# Learning a binder for anti-sigma F factor, one step at a time

The target is anti-sigma F factor from Bacilli; the sequence shown may be one domain of it.

Target sequence: MKNEMHLEFSALSQNESFARVTVASFIAQLDPTMDELTEIKTVVSEAVTNAIIHGYEENCEGKVYISVTLEDHVVYMTIRDEGLGITDLEEARQPLFTTKPELERSGMGFTIMENFMDDVSIDSSPEMGTTIRLTKHLSKSKALCN

Starting binder sequence: GLSRRELRELLRIIAERRRILFQMFNEVRRELAEIFEKMREARRRGDEEARREIREYKRQIEEAYEELEKIFAAQDILMELHLKVELELAKQQ

Modelled complex:
């Protein structure tokens, strides 16, 4: 059974907790372990904070878009902003969106996402903004082995 | 009940606490990223010393999960308090 939610809010720091709580509450129906829930909450906080920082510093009118799809025991998440990305060319002399190490140097916290999620995909450009796609397979079957 | 002045002071305190909690979250995030990098390097070595290091790193990760949950809980409390203060200010208009 497939279940989905879509959330949109202004890129304001006070909305980070709202996003985190909302996504966690939605995913709770799959009965994640406490560790899995902590991992998902941390990744949501990281991705939303990155989106807010890009909009917050230069344009308070930016939006953050979150989609979550639950299918079987798999969580698919997408966190997107409106492309108010990095304008500091000195820090961005290397390609920002080529590999995961470049994203870590830009302060995206990619290492956390890679360790907490099964798949991480990031697309970013000035025209489209940044989209982070995340997949996590919940280990519900381990509870059955006890 | 609290006066409008007291309610506005609470809003300032909430904003400052939010900033502090964000800084704390960033510190835990950086520590976790370092631990994960060290664990990745130890896994590449694969010797007995590396296995001992990985066990210690896993313990540190568990401590970090506990700290993250404390930060999230505090952030959630601030969100609820912020709403209550705004509702009370609205009633007094």
């Amino acid at each position: 059974m497939k279940n989905e939610m879509h959330l949109e809010f202004s890129a304001l720091s006070q909305n980070e907790s709202f996003a985190r709580v909302t996504v966690a509450s939605f995913i709770a129906q799959l009965d994640p372990t406490m560790d899995e829930l902590t991992e998902i909450k941390t990744v949501v906080s990281e991705a939303v904070t990155n989106a807010i920082i890009h909009g917050y510093e230069e344009n308070c009118e930016g939006k953050v878009y979150i989609s979550v799809t639950l299918e079987d025991h798999v969580v698919y998440m997408t966190i997107r902003d409106e492309g108010l990305g990095i304008t500091d060319l000195e820090e961005a002399r290397q390609p920002l969106f080529t590999t995961k190490p470049e994203l870590e140097r830009s302060g995206m916290g990619f290492t956390i996402m890679e360790n907490f999620m099964d798949d991480v995909s990031i697309d970013s450009s000035p025209e489209m903004g940044t989209t982070i796609r995340l997949t996590k397979h919940l280990s519900k079957s381990k509870a059955l082995c006890n | 009940g609290l006066s409008r002045r007291e309610l506005r002071e609470l809003l300032r305190i909430i904003a400052e606490r939010r900033r502090i909690l964000f800084q704390m979250f960033n510190e835990v995030r950086r520590e976790l990223a370092e631990i994960f990098e060290k664990m990745r390097e130890a896994r590449r070595r694969g010797d007995e010393e590396a296995r001992r290091e990985i066990r210690e790193y896993k313990r540190q990760i568990e401590e970090a999960y506990e700290e993250l949950e404390k930060i999230f809980a505090a952030q959630d409390i601030l969100m609820e308090l912020h709403l209550k203060v705004e509702l009370e200010l609205a009633k007094q208009q």

Every structure and every binding outcome here comes from computation; nothing was measured.

## Step 1: Tyr65 to Ser and Asp76 to Ala

Q: Both residues sit on the binder's second helix. Tyr65 lies against the target's Asp35, Thr38, Glu39 and Phe116, with a hydrogen bond to Glu39. Asp76 forms a salt bridge with the target's Arg20. Would this variant be expected to bind the target less well than the parent sequence, the best design so far?

A: Yes, much weaker binding is predicted, so the parent sequence stays. Ser65 only grazes Thr38, and Ala76 only grazes Val21. Likely, small side chains cannot replace the lost ring and charge, though the two losses cannot be separated.

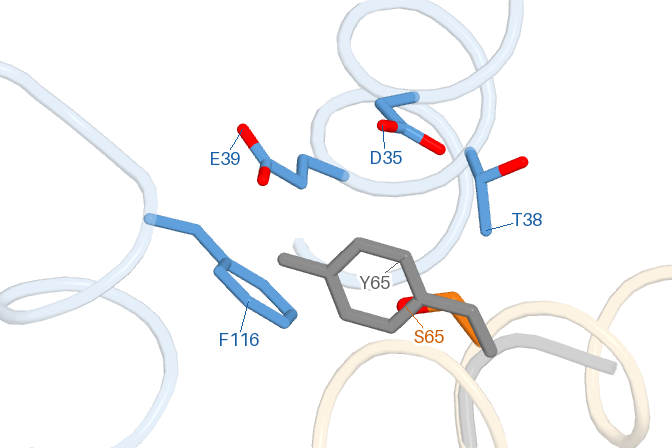
Tyr65 to Ser, old side chain gray and new one orange, near the target's Asp35, Thr38, Glu39 and Phe116 in blue. Here and below, any dashes link polar atoms that lie close in one sampled model; only those that persist from model to model count as bonds in the text.

## Step 2: Leu32 to Phe and Phe36 to Ile

Q: On the binder's first helix, Leu32 lightly brushes the target's Ile112 and Phe116, while Phe36 presses on Ile112, Asn115 and Phe116. Would this pair of replacements hurt how the binder sticks to the target?

A: Yes, it's predicted to hurt badly, and neither replacement is kept. Phe32 now rests on Phe116, but Ile36 holds only Asn115. The smaller residue at 36 plausibly gives up greasy contact that Phe32 does not make good.

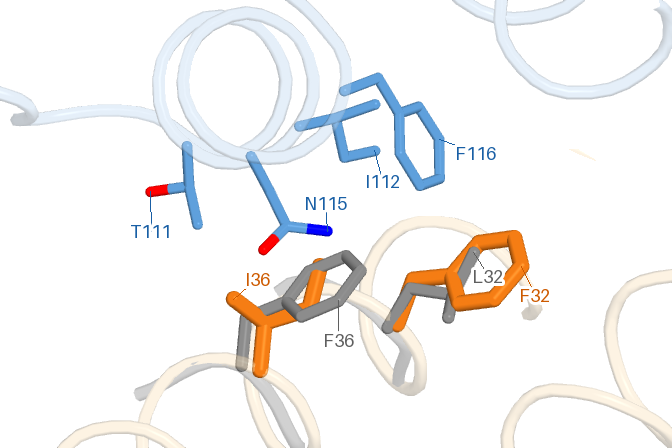
Leu32 to Phe and Phe36 to Ile, beside the target's Thr111, Ile112, Asn115 and Phe116.

## Step 3: Phe36 to Val and Met79 to Leu

Q: Phe36 is unchanged in the parent sequence, against Ile112, Asn115 and Phe116. Met79, on the second helix, nestles against the target's Ser17, Phe18 and Val21. Describe the predicted binding consequence of this variant.

A: Decline, and a large one by prediction; the parent sequence stands. Val36 keeps only Asn115, and Leu79 keeps Ser17 and Phe18 but not Val21. Both new side chains are still greasy, so lost reach is the likelier problem.

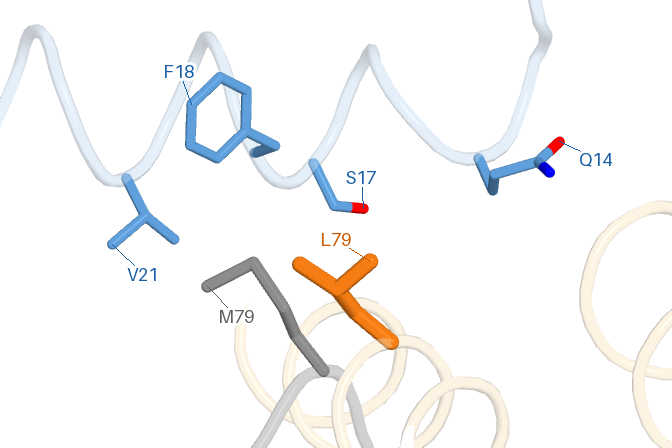
Met79 to Leu, beside the target's Gln14, Ser17, Phe18 and Val21.

## Step 4: Phe25 to Lys and Asp76 to His

Q: Phe25, on the first helix, covers the target's Thr42 and Ser45. Asp76 holds its salt bridge with Arg20. Would this variant be expected to bind the target less well than the parent sequence?

A: Yes, much weaker binding is predicted, and both replacements are dropped. Lys25 hydrogen-bonds to Ser45 but loses the ring's packing; His76 just skims Val21. Histidine lacks the negative charge that pairs with Arg20, a probable part of the cost.

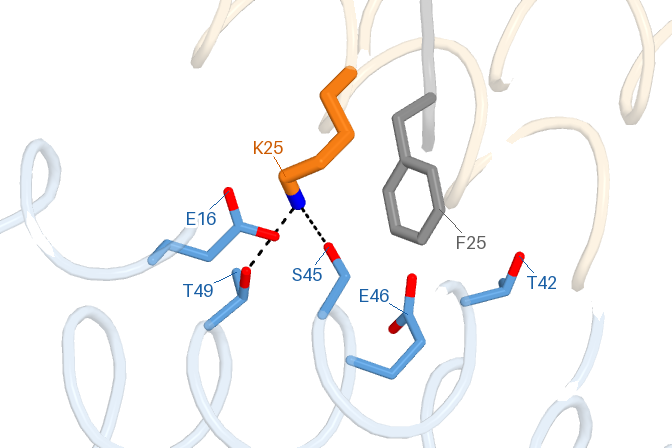
Phe25 to Lys, beside the target's Glu16, Thr42, Ser45, Glu46 and Thr49.

## Step 5: Phe25 to Val and Tyr65 to Phe

Q: Phe25 again starts on Thr42 and Ser45, and Tyr65 on Asp35, Thr38, Glu39 and Phe116, with its hydrogen bond to Glu39. Would these replacements hurt how the binder sticks?

A: Yes, a large loss is predicted, so the parent sequence remains. Val25 scarcely meets Ser45. Phe65 keeps Thr38, Glu39 and Phe116 but has no hydroxyl for the hydrogen bond. The binder also shifts on the target, which blurs the cause.

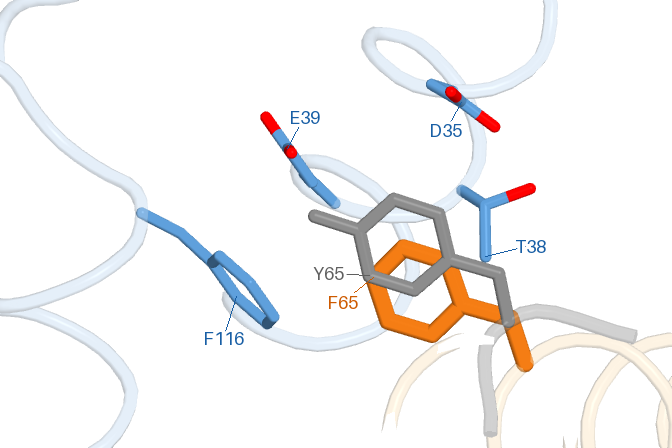
Tyr65 to Phe, beside the target's Asp35, Thr38, Glu39 and Phe116.

## Step 6: Leu68 to Gln and Asp76 to Pro

Q: Leu68, on the second helix, sits on the target's Thr38, and Asp76 pairs with Arg20. Describe the predicted binding consequence of this variant.

A: Decline, predicted to be large; neither replacement is carried forward. The model finds no trustworthy placement, so new contacts cannot be read. Proline disfavors the middle of a helix and also removes the charge, which may explain much of this.

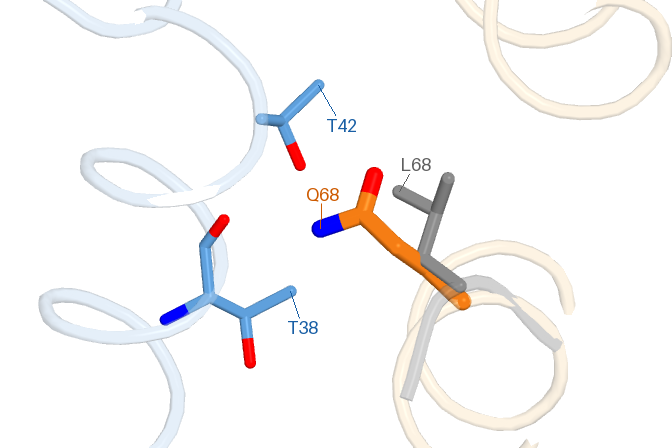
Leu68 to Gln, laid onto the parent's pose, beside the target's Thr38 and Thr42.

## Step 7: Leu32 to Val and Ala33 to Lys

Q: Leu32 lightly brushes Ile112 and Phe116. Its neighbor Ala33 makes similarly faint contact with the target's Glu104, Thr111 and Ile112. Would this variant be expected to bind the target less well than the parent sequence?

A: Yes, much weaker binding is predicted, and the parent sequence is unchanged. Val32 has no steady contact. Lys33 lies on Ile112, while Phe36 loses that residue and Phe25 loses Thr42. A long, charged side chain may fit poorly at this close, greasy spot.

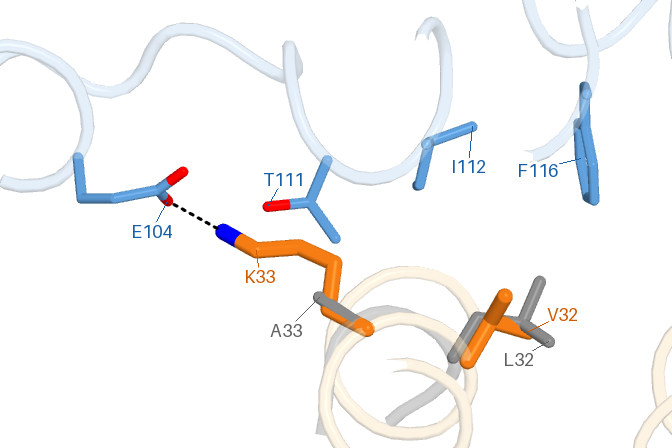
Leu32 to Val and Ala33 to Lys, beside the target's Glu104, Thr111, Ile112 and Phe116.

## Step 8: Glu37 to Ile and Gln75 to Leu

Q: Glu37, on the first helix, has no steady contact with the target. Gln75, on the second, hydrogen-bonds to Arg20. Would this pair hurt how the binder sticks?

A: No, it should help, by prediction. Both replacements join the parent sequence. Ile37 still has no steady contact, and Leu75 merely skirts Glu16, Ser17 and Arg20, while Phe22 trades the target's Thr49 for Glu16. These contacts do not explain the gain.

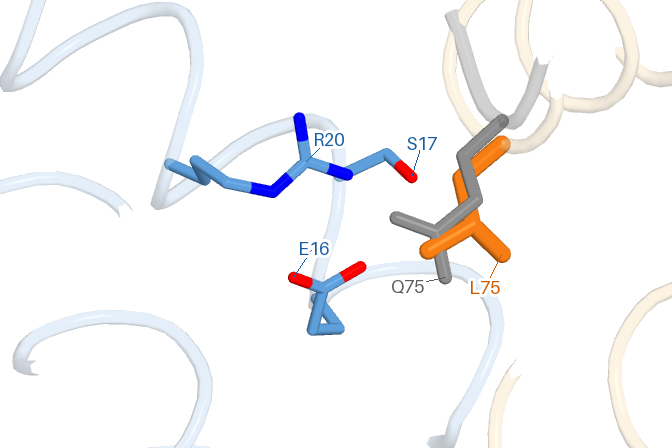
Gln75 to Leu, beside the target's Glu16, Ser17 and Arg20.

## Step 9: Arg18 to Met and Phe72 to Met

Q: Arg18, on the first helix, lies on the target's Ser13 and Gln14. Phe72, on the second, covers Arg20, Lys41 and Thr42. Describe the predicted binding consequence of this variant.

A: Decline, again a large one in the prediction, so the parent sequence stays. With no reliable placement, the new contacts are unknown. Losing the flat ring over Arg20 and Lys41 is one possible reason.

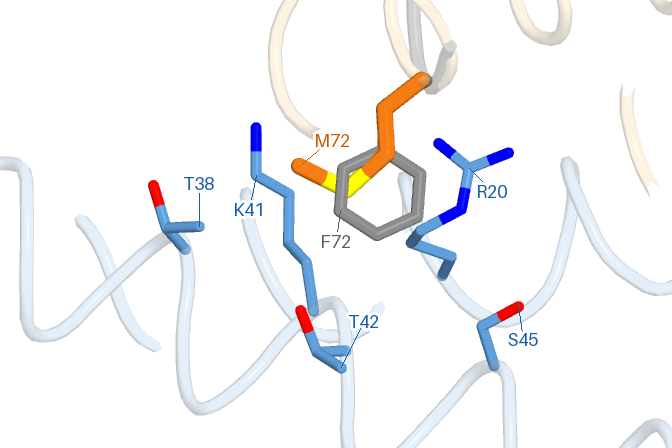
Phe72 to Met, laid onto the parent's pose, beside the target's Arg20, Thr38, Lys41, Thr42 and Ser45.

## Step 10: Phe36 to Ile and His82 to Asn

Q: Phe36 rests on Ile112, Asn115 and Phe116; His82, on the second helix, rests on the target's Gln14. Would this variant be expected to bind the target less well than the parent sequence?

A: Yes, weaker binding is predicted, and neither replacement is kept. Ile36 retains only Asn115, and Asn82 has no steady contact. Both are smaller than what they replace, which probably costs contact at each place.

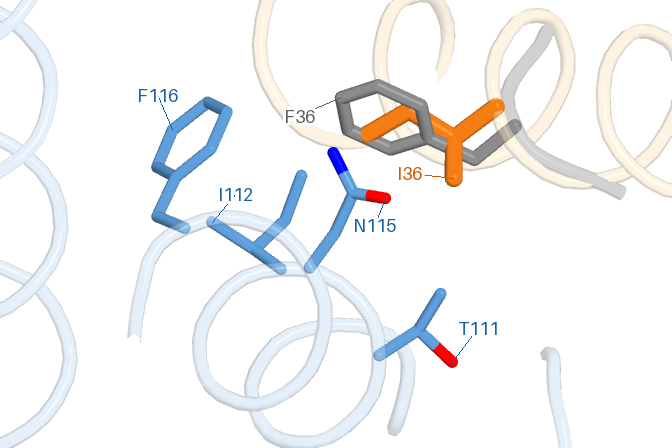
Phe36 to Ile, beside the target's Thr111, Ile112, Asn115 and Phe116.

## Step 11: Phe36 to Asn and Phe72 to Ser

Q: Here both rings change at once: Phe36 on Ile112, Asn115 and Phe116, and Phe72 on Arg20, Lys41 and Thr42. Would this hurt how the binder sticks?

A: Yes, it's predicted to hurt severely; the parent sequence holds. The model cannot place this variant reliably. Two small, polar side chains presumably cannot supply the greasy surface that two phenylalanines gave.

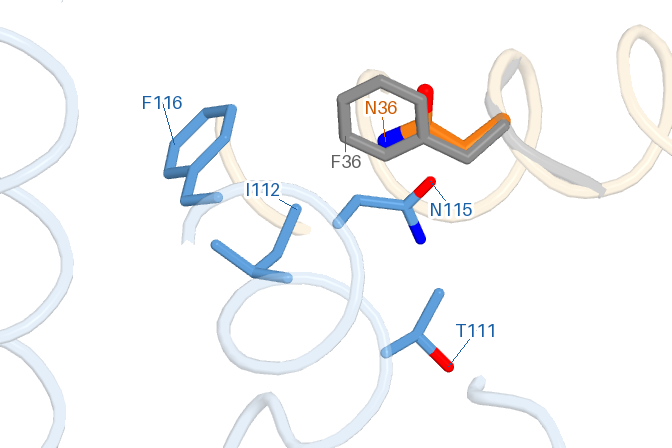
Phe36 to Asn, laid onto the parent's pose, beside the target's Thr111, Ile112, Asn115 and Phe116.

## Step 12: Arg18 to Lys and Phe25 to Tyr

Q: Arg18 touches Ser13 and Gln14, and Phe25 touches Thr42 and Ser45. Describe the predicted binding consequence of this variant.

A: None, or close to it, is the prediction, and the parent sequence is kept. Lys18 has no steady contact. Tyr25 stays on Thr42 and adds a hydrogen bond to the target's Glu46. Keeping an aromatic ring at 25 probably helps preserve the predicted binding.

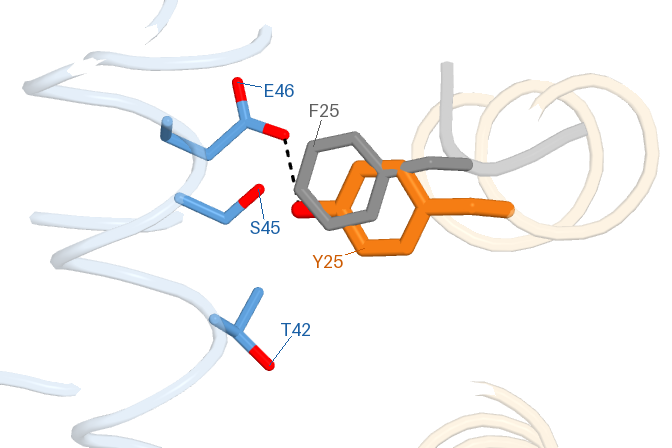
Phe25 to Tyr, beside the target's Thr42, Ser45 and Glu46.

## Step 13: Phe25 to Tyr and Phe36 to Leu

Q: Phe25 starts from Thr42 and Ser45, Phe36 from Ile112, Asn115 and Phe116. Would this variant be expected to bind the target less well than the parent sequence?

A: No, comparable binding is predicted, so nothing is carried forward. Tyr25 hydrogen-bonds to Glu46 and lies against it. Leu36 keeps all three of the old contacts, which suggests that reach matters more than a ring at 36.

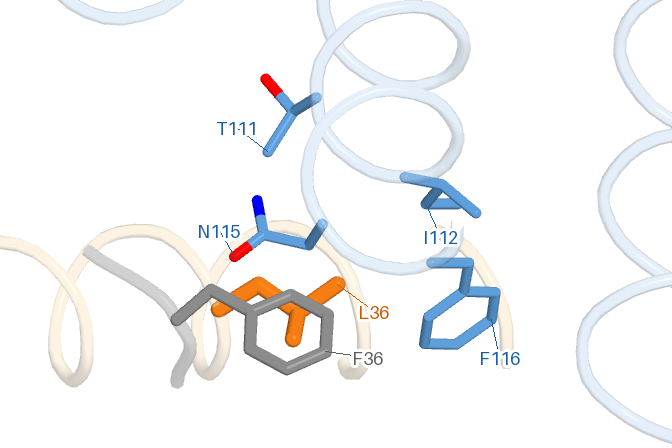
Phe36 to Leu, beside the target's Thr111, Ile112, Asn115 and Phe116.

## Step 14: Leu32 to Phe and Leu68 to Tyr

Q: In the current parent sequence, Leu32 rests on Ile112 and Leu68 on Thr38. Would these two larger side chains hurt how the binder sticks?

A: Yes, a large loss is predicted, and both are dropped. Phe32 reaches Ile112 and Phe116, and Tyr68 moves to Thr42, but Phe25 loses Thr42. Perhaps the added bulk crowds its neighbors; the contacts alone do not settle it.

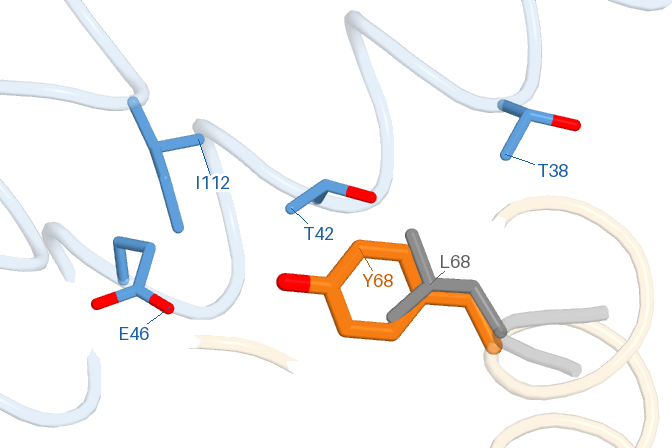
Leu68 to Tyr, beside the target's Thr38, Thr42, Glu46 and Ile112.

## Step 15: Arg29 to Met and Tyr65 to Lys

Q: Arg29, on the first helix, touches Glu46 and Ile112 and forms a salt bridge with Glu46. Tyr65 touches Asp35, Thr38, Glu39 and Phe116 and hydrogen-bonds to Glu39. Describe the predicted binding consequence of this variant.

A: Improvement, by prediction, and both replacements enter the parent sequence. Met29 gives up the salt bridge but touches Thr42, Glu46 and Ile112. Lys65 keeps Thr38, Glu39 and Phe116 and gains a salt bridge with Glu39. That new charge pairing may contribute, though the shares are unknown.

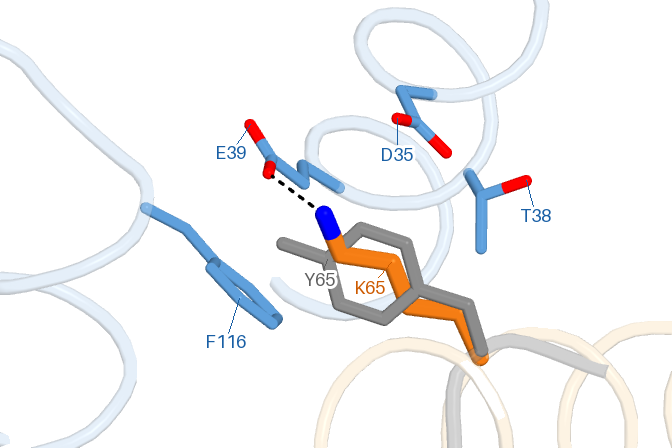
Tyr65 to Lys, beside the target's Asp35, Thr38, Glu39 and Phe116.

## Step 16: Phe25 to Thr and Lys65 to Glu

Q: Phe25 now covers Thr42, Ser45 and Glu46, and Lys65 holds its salt bridge with Glu39. Would this variant be expected to bind the target less well than the parent sequence?

A: Yes, weaker binding is predicted, and the parent sequence stays. Thr25 has no steady contact. Glu65 still touches Thr38 and Phe116, but sits near Asp35 and Glu39, where like charges should repel.

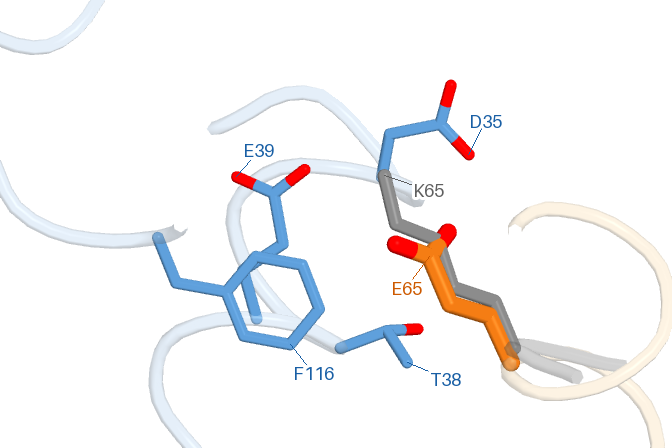
Lys65 to Glu, beside the target's Asp35, Thr38, Glu39 and Phe116.

## Step 17: Ile37 to Met and Met79 to Val

Q: Ile37 now rests on the target's Pro95 and Leu96, and Met79 on Ser17 and Phe18. Would this pair hurt how the binder sticks?

A: Yes, it's predicted to hurt, so neither is kept. Met37 holds Pro95 but not Leu96, and Val79 barely meets Ser17. The shorter side chain at 79 probably loses reach; the two effects remain entangled.

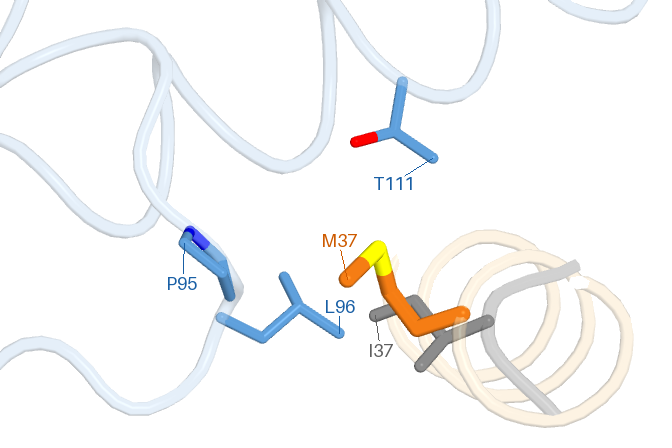
Ile37 to Met, beside the target's Pro95, Leu96 and Thr111.

## The best design

The overall best is the parent sequence from step 15, carrying Glu37 to Ile, Gln75 to Leu, Arg29 to Met and Tyr65 to Lys. It is predicted to bind far better than the starting binder.

Final binder sequence: GLSRRELRELLRIIAERRRILFQMFNEVMRELAEIFIKMREARRRGDEEARREIREYKRQIEEAKEELEKIFAALDILMELHLKVELELAKQQ

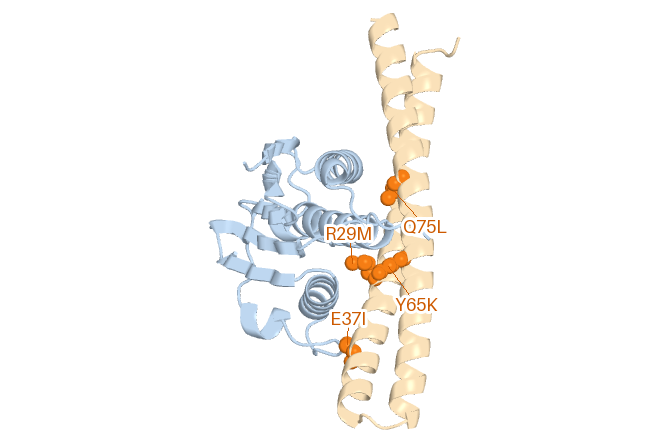
The whole final complex, with the target pale blue, the binder pale orange, and the side chains that differ from the start as orange spheres.

## What this target wants from a binder

Every step changed two residues, so these lessons are what the predictions favor, not separate proofs.

On the first helix, position 25 favors an aromatic ring over Thr42 and Ser45: Tyr is predicted to hold level in two pairings, while Lys, Val and Thr all appear in variants with predicted losses. Position 36 favors a greasy side chain long enough to reach Ile112, Asn115 and Phe116. Phe and Leu manage this; Ile and Val fall short, and Asn also appears in a losing pair. Leu32 and Ala33 are best left alone, and Met is acceptable at 29. Ile37 can rest on Pro95 and Leu96. Arg18 seems to tolerate Lys, but its pairing with Met fares badly in the predictions.

On the second helix, position 65 favors a positive charge facing Glu39, and a negative one there is best avoided. Position 76 favors Asp, opposite Arg20; Ala, His and Pro all come with large predicted losses. Keep Phe72 over Arg20, Lys41 and Thr42, Leu68 near Thr38 and Thr42, and Met79 against Ser17 and Phe18. Leu is welcome at 75, though its contacts are faint. His82 is worth keeping on Gln14. Glu69, never varied, forms a salt bridge with Lys41 that looks worth preserving.

In short, the predictions favor filling the greasy patches with side chains of sufficient reach, matching charges with their opposites, and avoiding small or polar stand-ins at positions 25, 36 and 72.